# Mutations in a helical minibinder against a VapC family toxin

## The starting design

The starting design is a 68-residue minibinder that lies against its target, a type II toxin-antitoxin system VapC family toxin from Actinomycetes, using helices 1, 2 and 4.

Target sequence: MIYLDTSAVVKLLRRETETDALVKHLDAHPDHNLLTSALTTVEATRALTAIGAADVAARAIRRSDHIEIGDSTIPAVSVTATVLDLARTVPPAVLRSLDAIHLATALLAGDDLHHLITYDKRMIAAAEAVGLRTSTPS

Starting binder sequence: QDEQAERALRYFARKFKRNPGNEAAAYLGKTLARILGAEEILREILSDERTYRRLLRAGERFFREQNR

Modelled complex:
């Protein structure tokens, strides 16, 4: 699986400079299913609404358990008690709480996780510190 | 779900067993075992008490270094 945090998902929902490189990267990994968090449905909707793209969010995100991107449906994993219990402990302590929840969700995929895609430098550093591979296609 | 978390616990414990220098895997295995109350599963994977204690120490070192 390839985990996408909110920074990656938003680039797939609304074109940004990095979107073409991100799409090319995903097309190069067709044997890996995509994964995100239920948090992504909240964060992406709020971010898109703030820039006047609420209709894009409403089209892509009808429920909190998946995100529609092109012809693909990306499962959005529930934020369970176990996710929260792990998220409390992931270093560094200064990592923002929502980023810690993304990281814990990716870690719980265990052996099924191939890499994490993020454009947030703090997330890149935190993920690599705990042994997750990251990619930032641009 | 506890089943997914147990698979992740086993994965990180085996990762440490294959490479005892992987202190991140030690920390994650230790932490998941505590969350799940599954320290005996961790001992089973590591095969002996000495390796289990090495995992705990490696995880402690990782936590301290990352939160300095």
């Amino acid at each position: 699986m390839i985990y996408l945090d909110t920074s990656a998902v938003v680039k797939l929902l609304r074109r940004e400079t990095e979107t073409d490189a991100l799409v090319k990267h995903l097309d190069a990994h067709p044997d890996h299913n995509l994964l995100t968090s239920a948090l992504t449905t909240v964060e992406a909707t709020r971010a898109l609404t703030a820039i006047g793209a609420a209709d894009v969010a409403a089209r892509a995100i009808r429920r909190s358990d998946h995100i529609e991107i092109g012809d693909s449906t990306i499962p959005a994993v529930s934020v369970t008690a176990t996710v929260l219990d792990l998220a409390r402990t992931v270093p560094p302590a200064v990592l923002r709480s929502l980023d810690a929840i993304h990281l814990a969700t990716a870690l719980l995929a265990g052996d099924d996780l191939h890499h994490l895609i993020t454009y947030d430098k703090r997330m890149i550093a935190a993920a690599e510190a705990v042994g997750l591979r990251t990619s930032t296609p641009s | 779900q506890d089943e997914q978390a147990e698979r992740a616990l086993r994965y990180f414990a085996r990762k440490f067993k294959r490479n005892p220098g992987n202190e991140a895997a030690a920390y994650l295995g230790k932490t998941l075992a505590r969350i799940l109350g599954a320290e005996e599963i961790l001992r089973e994977i590591l095969s002996d008490e000495r390796t289990y204690r090495r995992l705990l120490r490696a995880g402690e070192r990782f936590f301290r270094e990352q939160n300095r």

On binder helix 1, Gln4 and Ala8 meet target Leu108, and Tyr11 covers target Gly110 and Asp111. Helix 2 runs from Ala24, against target Val130, to Ile35, against target Asp85 and Leu86. Helix 4 brings Phe62, Gln66 and Asn67 to the target loop around Pro91 and Ala93.

All structures and changes in binding described here come from computation, with nothing measured. Each variant is built on the incumbent, the best design so far, and compared with it. Mutated residues always belong to the binder.

## Ala24 to Phe

Changing Ala24 to Phe in helix 2 is predicted to be very harmful. The ring keeps alanine's contact with target Val130 and adds target Leu107, but binder Thr31 loses target Thr89 and binder Phe62 loses target Ala129. Although its hydrophobic chemistry suits the patch, its bulk may disturb the surrounding fit.

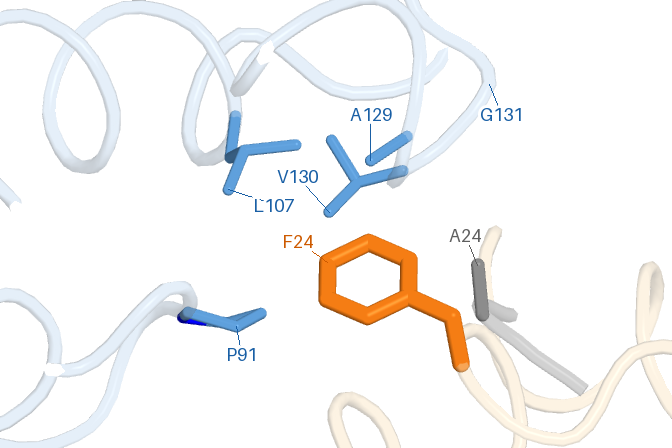
Ala24 to Phe near target Leu107, Ala129 and Val130, with the old side chain gray, the new one orange and target residues blue. The close-ups each come from a single predicted structure, whose polar contacts are dashed; the text follows the consensus of the predictions, so the two can differ.

## Tyr27 to Trp

With Tyr27 to Trp, also in helix 2, the design is expected to be a stronger binder. Tyrosine hydrogen-bonds to the backbone of target Thr89, whereas tryptophan spreads across target Leu86, Thr89, Val90 and Pro91. Covering this largely nonpolar surface apparently outweighs losing both that bond and the contact between binder Thr31 and target Thr89. This variant becomes the incumbent.

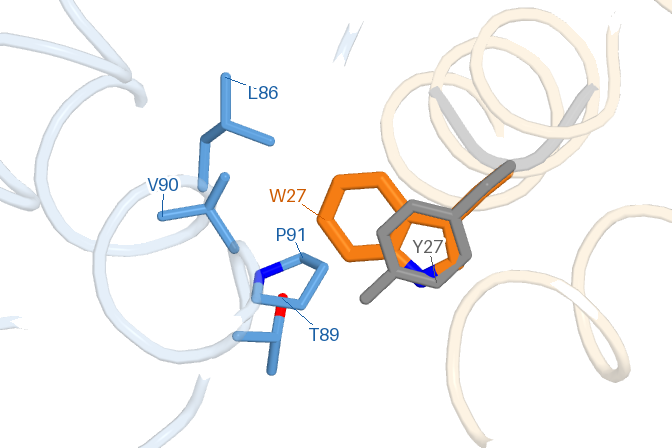
Tyr27 to Trp beside target Leu86, Thr89, Val90 and Pro91.

## Tyr11 to Leu and Leu32 to Phe

The variant combining Tyr11 to Leu in helix 1 with Leu32 to Phe in helix 2 scores far below the incumbent. Leu11 retains target Gly110 but gives up Asp111. Phe32 presses against target Leu86 and Leu107, where leucine only grazes Leu86 and Leu108.

The binder also shifts: its Arg7 gains a backbone hydrogen bond to target Asp111 and a salt bridge to Asp112, while Gln4 loses its bonds to the backbone of target Leu108 and Ala109, and Ala24 leaves target Val130. Either mutation could drive this rearrangement.

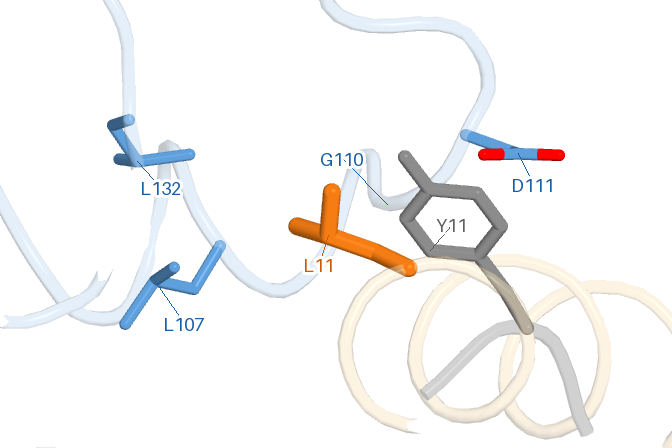
Tyr11 to Leu near target Leu107, Gly110 and Asp111.

## Phe12 to Leu and Ala24 to Asp

For Phe12 to Leu in helix 1 together with Ala24 to Asp, the predicted effect is strongly negative. The variant cannot be placed reliably on the target. In the incumbent, these positions touch target Leu107 and Val130, respectively. A charge against valine is plausibly costly, though the smaller side chain at 12 may also contribute.

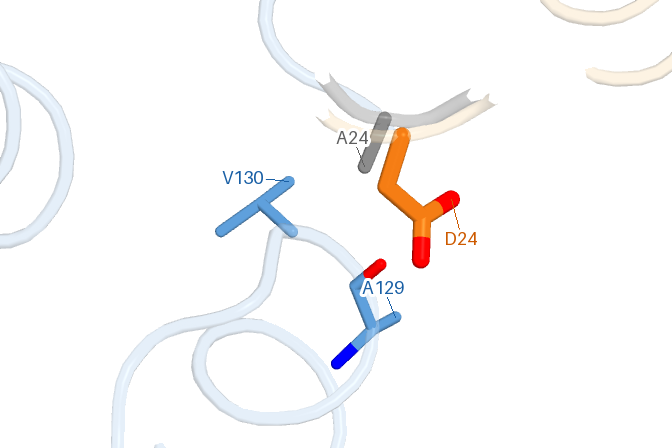
Ala24 to Asp near target Ala129 and Val130, with the variant superimposed on the earlier design's pose.

## Ala24 to Phe with Trp27 in place

On the Trp27 background, Ala24 to Phe is expected to give a much weaker binder. The ring again reaches target Leu107 as well as Val130, and binder Phe62 again loses target Ala129. Binder Phe12 and Leu28 gain target Gly110 and Leu86, respectively, while Gln4 loses its bond to target Ala109. The repeated result suggests that position 24 has little spare room.

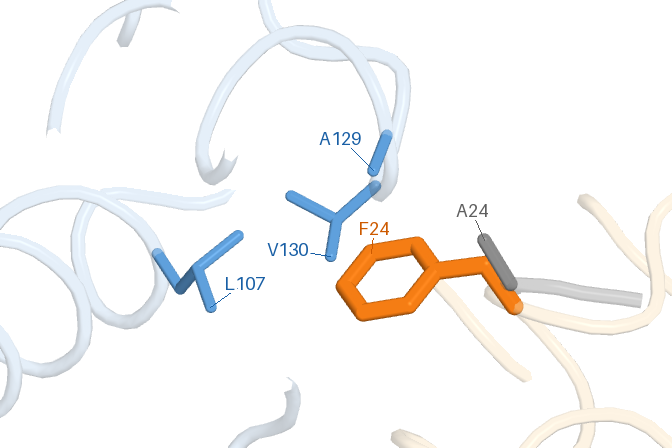
Ala24 to Phe beside target Leu107, Ala129 and Val130.

## Tyr11 to Ile

Tyr11 to Ile alone scores well below the incumbent. Isoleucine touches the same target residues, Gly110 and Asp111, and binder Gln4 loses its bond to target Ala109. These contacts hardly explain so large a drop. A flat ring with a polar tip may suit this loop better than a branched aliphatic group.

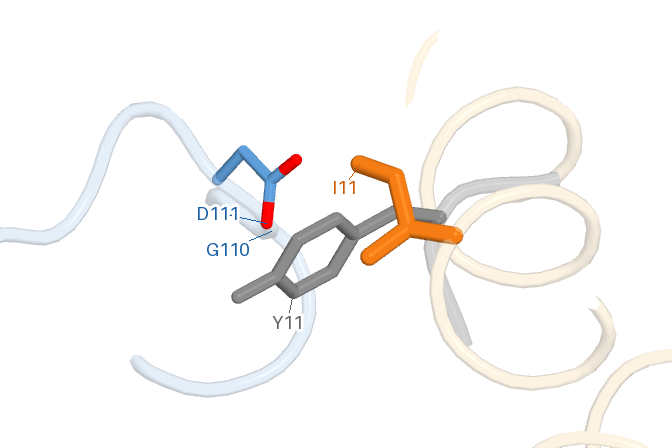
Tyr11 to Ile against target Gly110 and Asp111.

## Gln1 to Ser

At the binder's N-terminus, Gln1 to Ser is predicted to be harmless, with no real gain. Glutamine rests against target Thr80, while serine finds no lasting partner. Binder Gln4 also loses its bonds to target Leu108 and Ala109, so these interactions appear dispensable. The incumbent is unchanged.

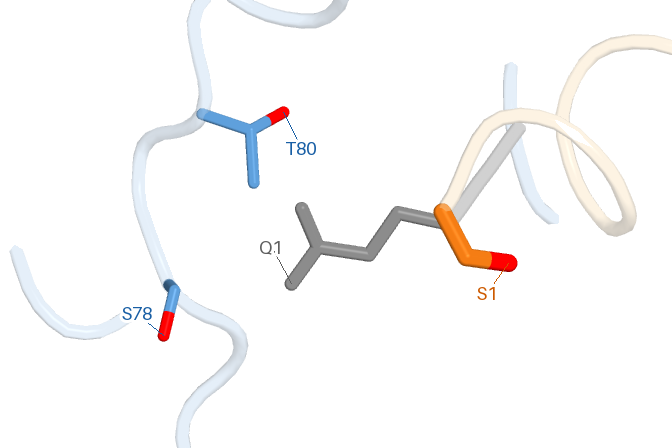
Gln1 to Ser near target Ser78 and Thr80.

## Tyr11 to Arg and Trp27 to Thr

Pairing Tyr11 to Arg with Trp27 to Thr is predicted to be severely harmful. No dependable binding arrangement emerges. The pair removes one ring from target Gly110 and Asp111 and another from the patch spanning target Leu86 to Pro91. Arginine could in principle pair with aspartate, but its own effect cannot be separated here.

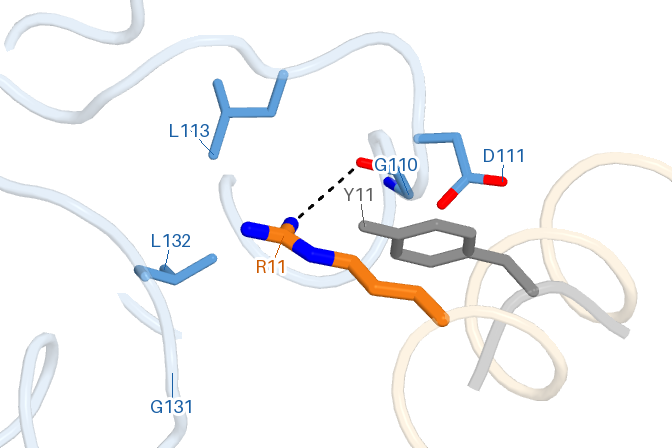
Tyr11 to Arg near target Gly110 and Asp111.

## Leu32 to Ser and Ile35 to Val

Leu32 to Ser with Ile35 to Val, both in helix 2, is expected to make a far weaker binder. Its position on the target is uncertain. In the incumbent, Leu32 lightly touches target Leu86 and Leu108, and Ile35 sits against target Asp85 and Leu86. Shrinking both probably strips away hydrophobic cover and may also loosen the binder's fold.

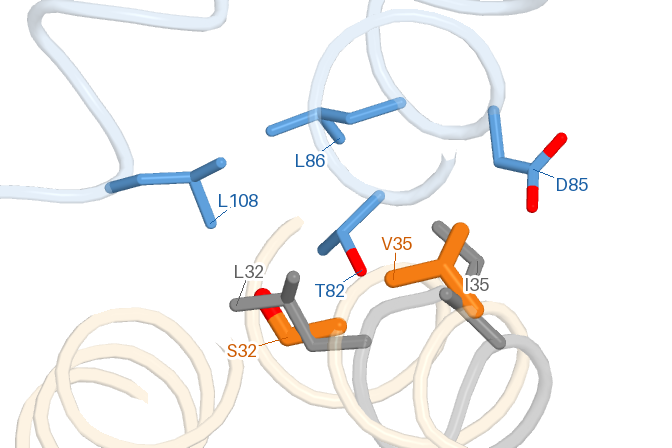
Leu32 to Ser and Ile35 to Val near target Thr82, Asp85, Leu86 and Leu108.

## Leu32 to Val and Phe62 to Val

The predicted effect of Leu32 to Val plus Phe62 to Val, the latter in helix 4, is large and negative. Val32 keeps only a faint contact with target Leu108. Phe62 bridges target Pro91, Ala129 and Val130, but valine holds none of them. Losing that nonpolar bridge is a likely cause, although the pair does not isolate it.

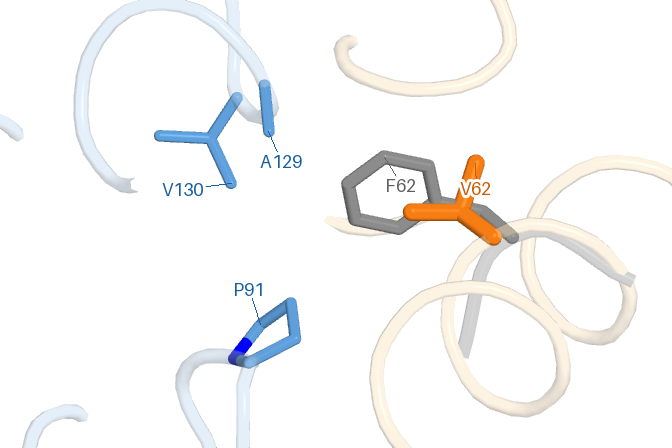
Phe62 to Val near target Pro91, Ala129 and Val130.

## Ile35 to Ala

By itself, Ile35 to Ala scores far below the incumbent. Alanine still meets target Asp85 but no longer reaches Leu86. New contacts from binder Thr31 to target Leu86 and from binder Phe12 to target Gly110 do not compensate. Position 35 seems to need enough hydrophobic bulk to cover the target leucine.

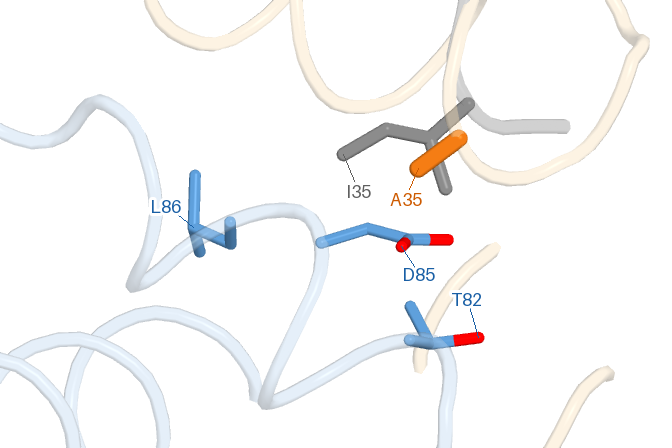
Ile35 to Ala beside target Thr82, Asp85 and Leu86.

## Asp2 to Thr

Asp2 to Thr, at the start of helix 1, scores about level with the incumbent. Aspartate only brushes target Thr82, and threonine makes no persistent contact. This peripheral position probably contributes little, and the mutation is not kept.

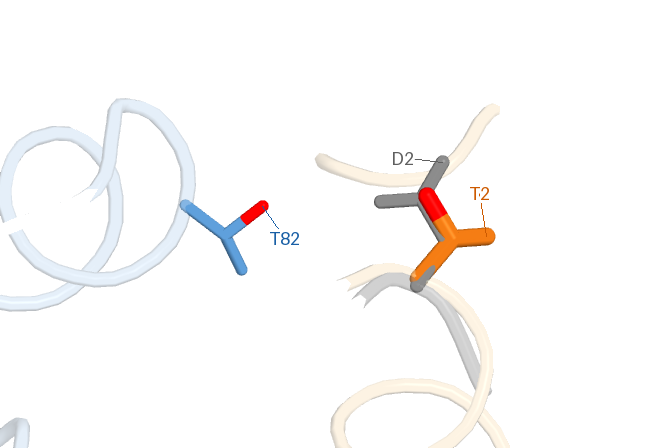
Asp2 to Thr near target Thr82.

## Ala5 to Phe and Lys15 to Glu

Together, Ala5 to Phe and Lys15 to Glu in helix 1 are predicted to be highly harmful. Phe5 firms up alanine's marginal contacts with target Thr82 and Leu108, while Glu15 loses lysine's slight contact with target Gly131. Binder Arg7, Leu32 and Ile35 also gain target Asp112, Leu108 and Thr82, respectively.

The contacts do not account for the outcome. Crowding by the ring is possible, as is repulsion between the glutamate and the target's acidic loop.

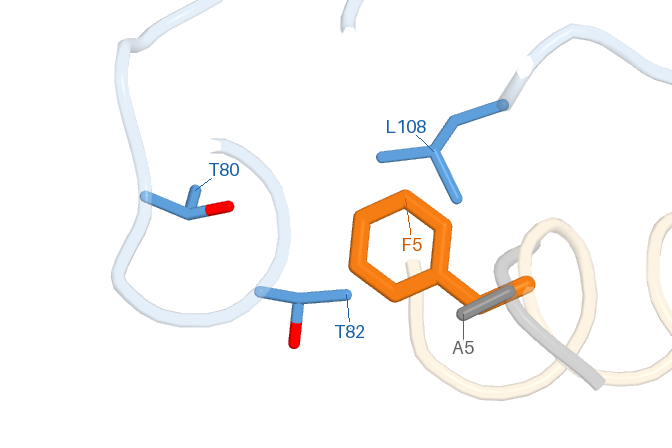
Ala5 to Phe beside target Thr80, Thr82 and Leu108.

## Phe63 to Tyr

The predicted effect of Phe63 to Tyr in helix 4 is essentially neutral. A glancing contact with target Thr89 gives way to a closer one with target Pro91. Either ring appears acceptable, and the incumbent retains phenylalanine.

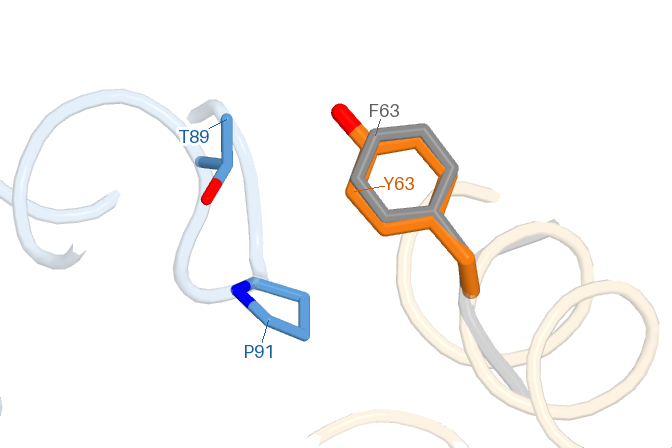
Phe63 to Tyr near target Thr89 and Pro91.

## Trp27 to Thr and Ile35 to Tyr

A much weaker binder is expected from Trp27 to Thr combined with Ile35 to Tyr. The complex cannot be modelled with confidence. Both original side chains touch target Leu86. Threonine is probably too small to replace the indole, and tyrosine may fit poorly where isoleucine sits, but their shares of the loss are unknown.

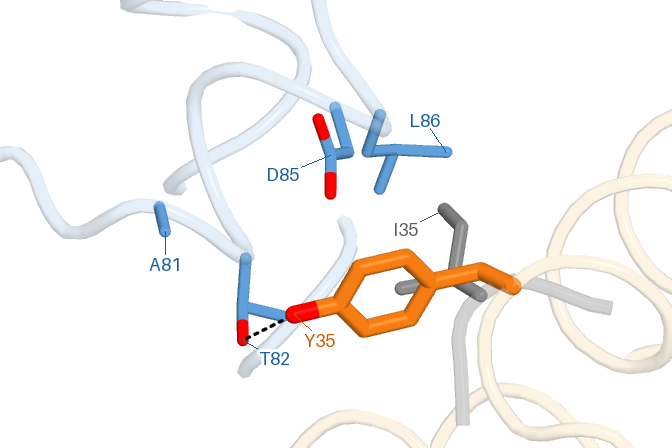
Ile35 to Tyr near target Thr82, Asp85 and Leu86.

## Phe62 to Leu and Asn67 to Ser

Phe62 to Leu with Asn67 to Ser, both in helix 4, scores far below the incumbent. Leucine holds target Pro91 but loses Ala129 and Val130, and serine lacks asparagine's hydrogen bond to the backbone of target Ala93. Both replacements seem to lack the necessary reach, and either could explain the drop.

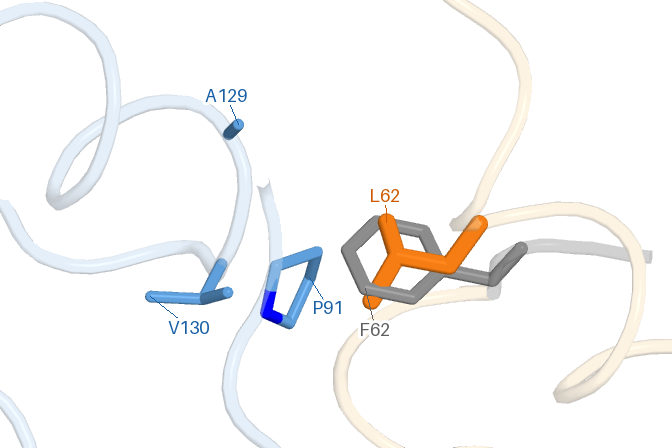
Phe62 to Leu near target Pro91, Ala129 and Val130.

## Gln4 to Phe and Gln66 to Val

Combining Gln4 to Phe in helix 1 with Gln66 to Val in helix 4 has a strongly negative predicted effect. Phe4 merely skims target Leu108, without glutamine's backbone bonds to Leu108 and Ala109. Val66 preserves the contact with target Pro91, and binder Arg7 gains a salt bridge to target Asp112.

The Gln1 to Ser variant loses the same bonds at no evident cost, so a poorly fitting ring or valine's low helix propensity may matter more.

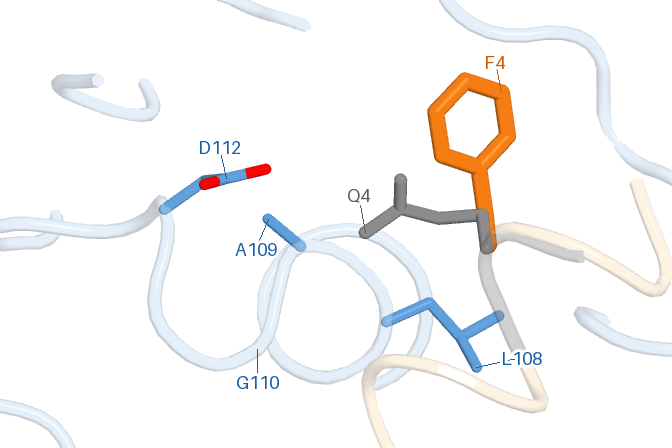
Gln4 to Phe near target Leu108, Ala109 and Asp112.

## Gln1 to Ser and Phe12 to Tyr

The variant carrying Gln1 to Ser and Phe12 to Tyr is expected to be a stronger binder. Ser1 again lets go of target Thr80. Tyr12 keeps phenylalanine's contact with target Leu107, adds Gly110 and hydrogen-bonds to the Leu107 backbone. Since Gln1 to Ser is neutral alone, the gain most likely comes from tyrosine, whose hydroxyl can add a polar anchor without sacrificing the ring. Both mutations are kept.

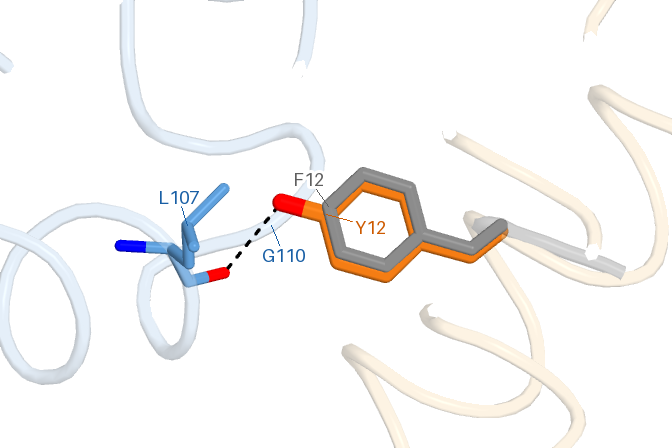
Phe12 to Tyr beside target Leu107 and Gly110.

## The final design

The best design overall carries Gln1 to Ser, Phe12 to Tyr and Tyr27 to Trp. It scores far above the starting design, and its interface is predicted with confidence.

Final binder sequence: SDEQAERALRYYARKFKRNPGNEAAAWLGKTLARILGAEEILREILSDERTYRRLLRAGERFFREQNR

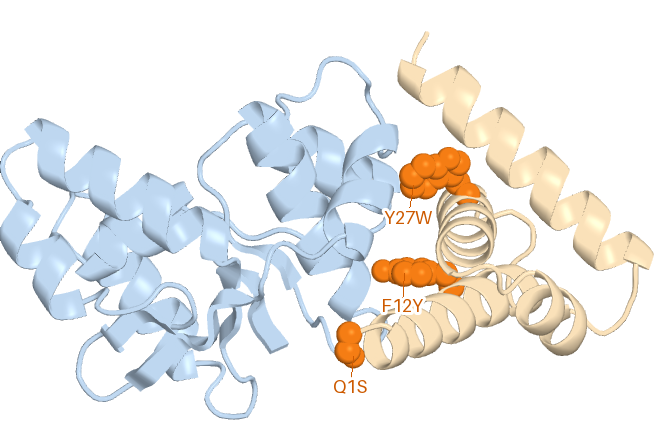
The final complex, with the target pale blue, the binder pale orange and the side chains that differ from the start as orange spheres.

## What the predictions favor against this target

The predictions favor aromatic side chains at specific binder positions: Trp27 across target Leu86 to Pro91, Tyr11 over target Gly110 and Asp111, and Tyr12 where it can both touch target Leu107 and bond to its backbone. Phe62, bridging target Pro91, Ala129 and Val130, also looks important, though it is only ever changed alongside another residue, as are Leu32 and Asn67.

Binder position 35 calls for a sizeable aliphatic group such as isoleucine against target Leu86, and position 24 for a small one such as alanine against target Val130. Positions 1, 2 and 63 tolerate the substitutions tried.

The changes to avoid are bulk, and possibly charge, at position 24, loss of the ring at 11, and trimming the side chains that cover target Leu86 and Pro91. Extra contacts alone are a poor guide, since several variants add them, even a salt bridge to target Asp112, and are still predicted to bind much more weakly.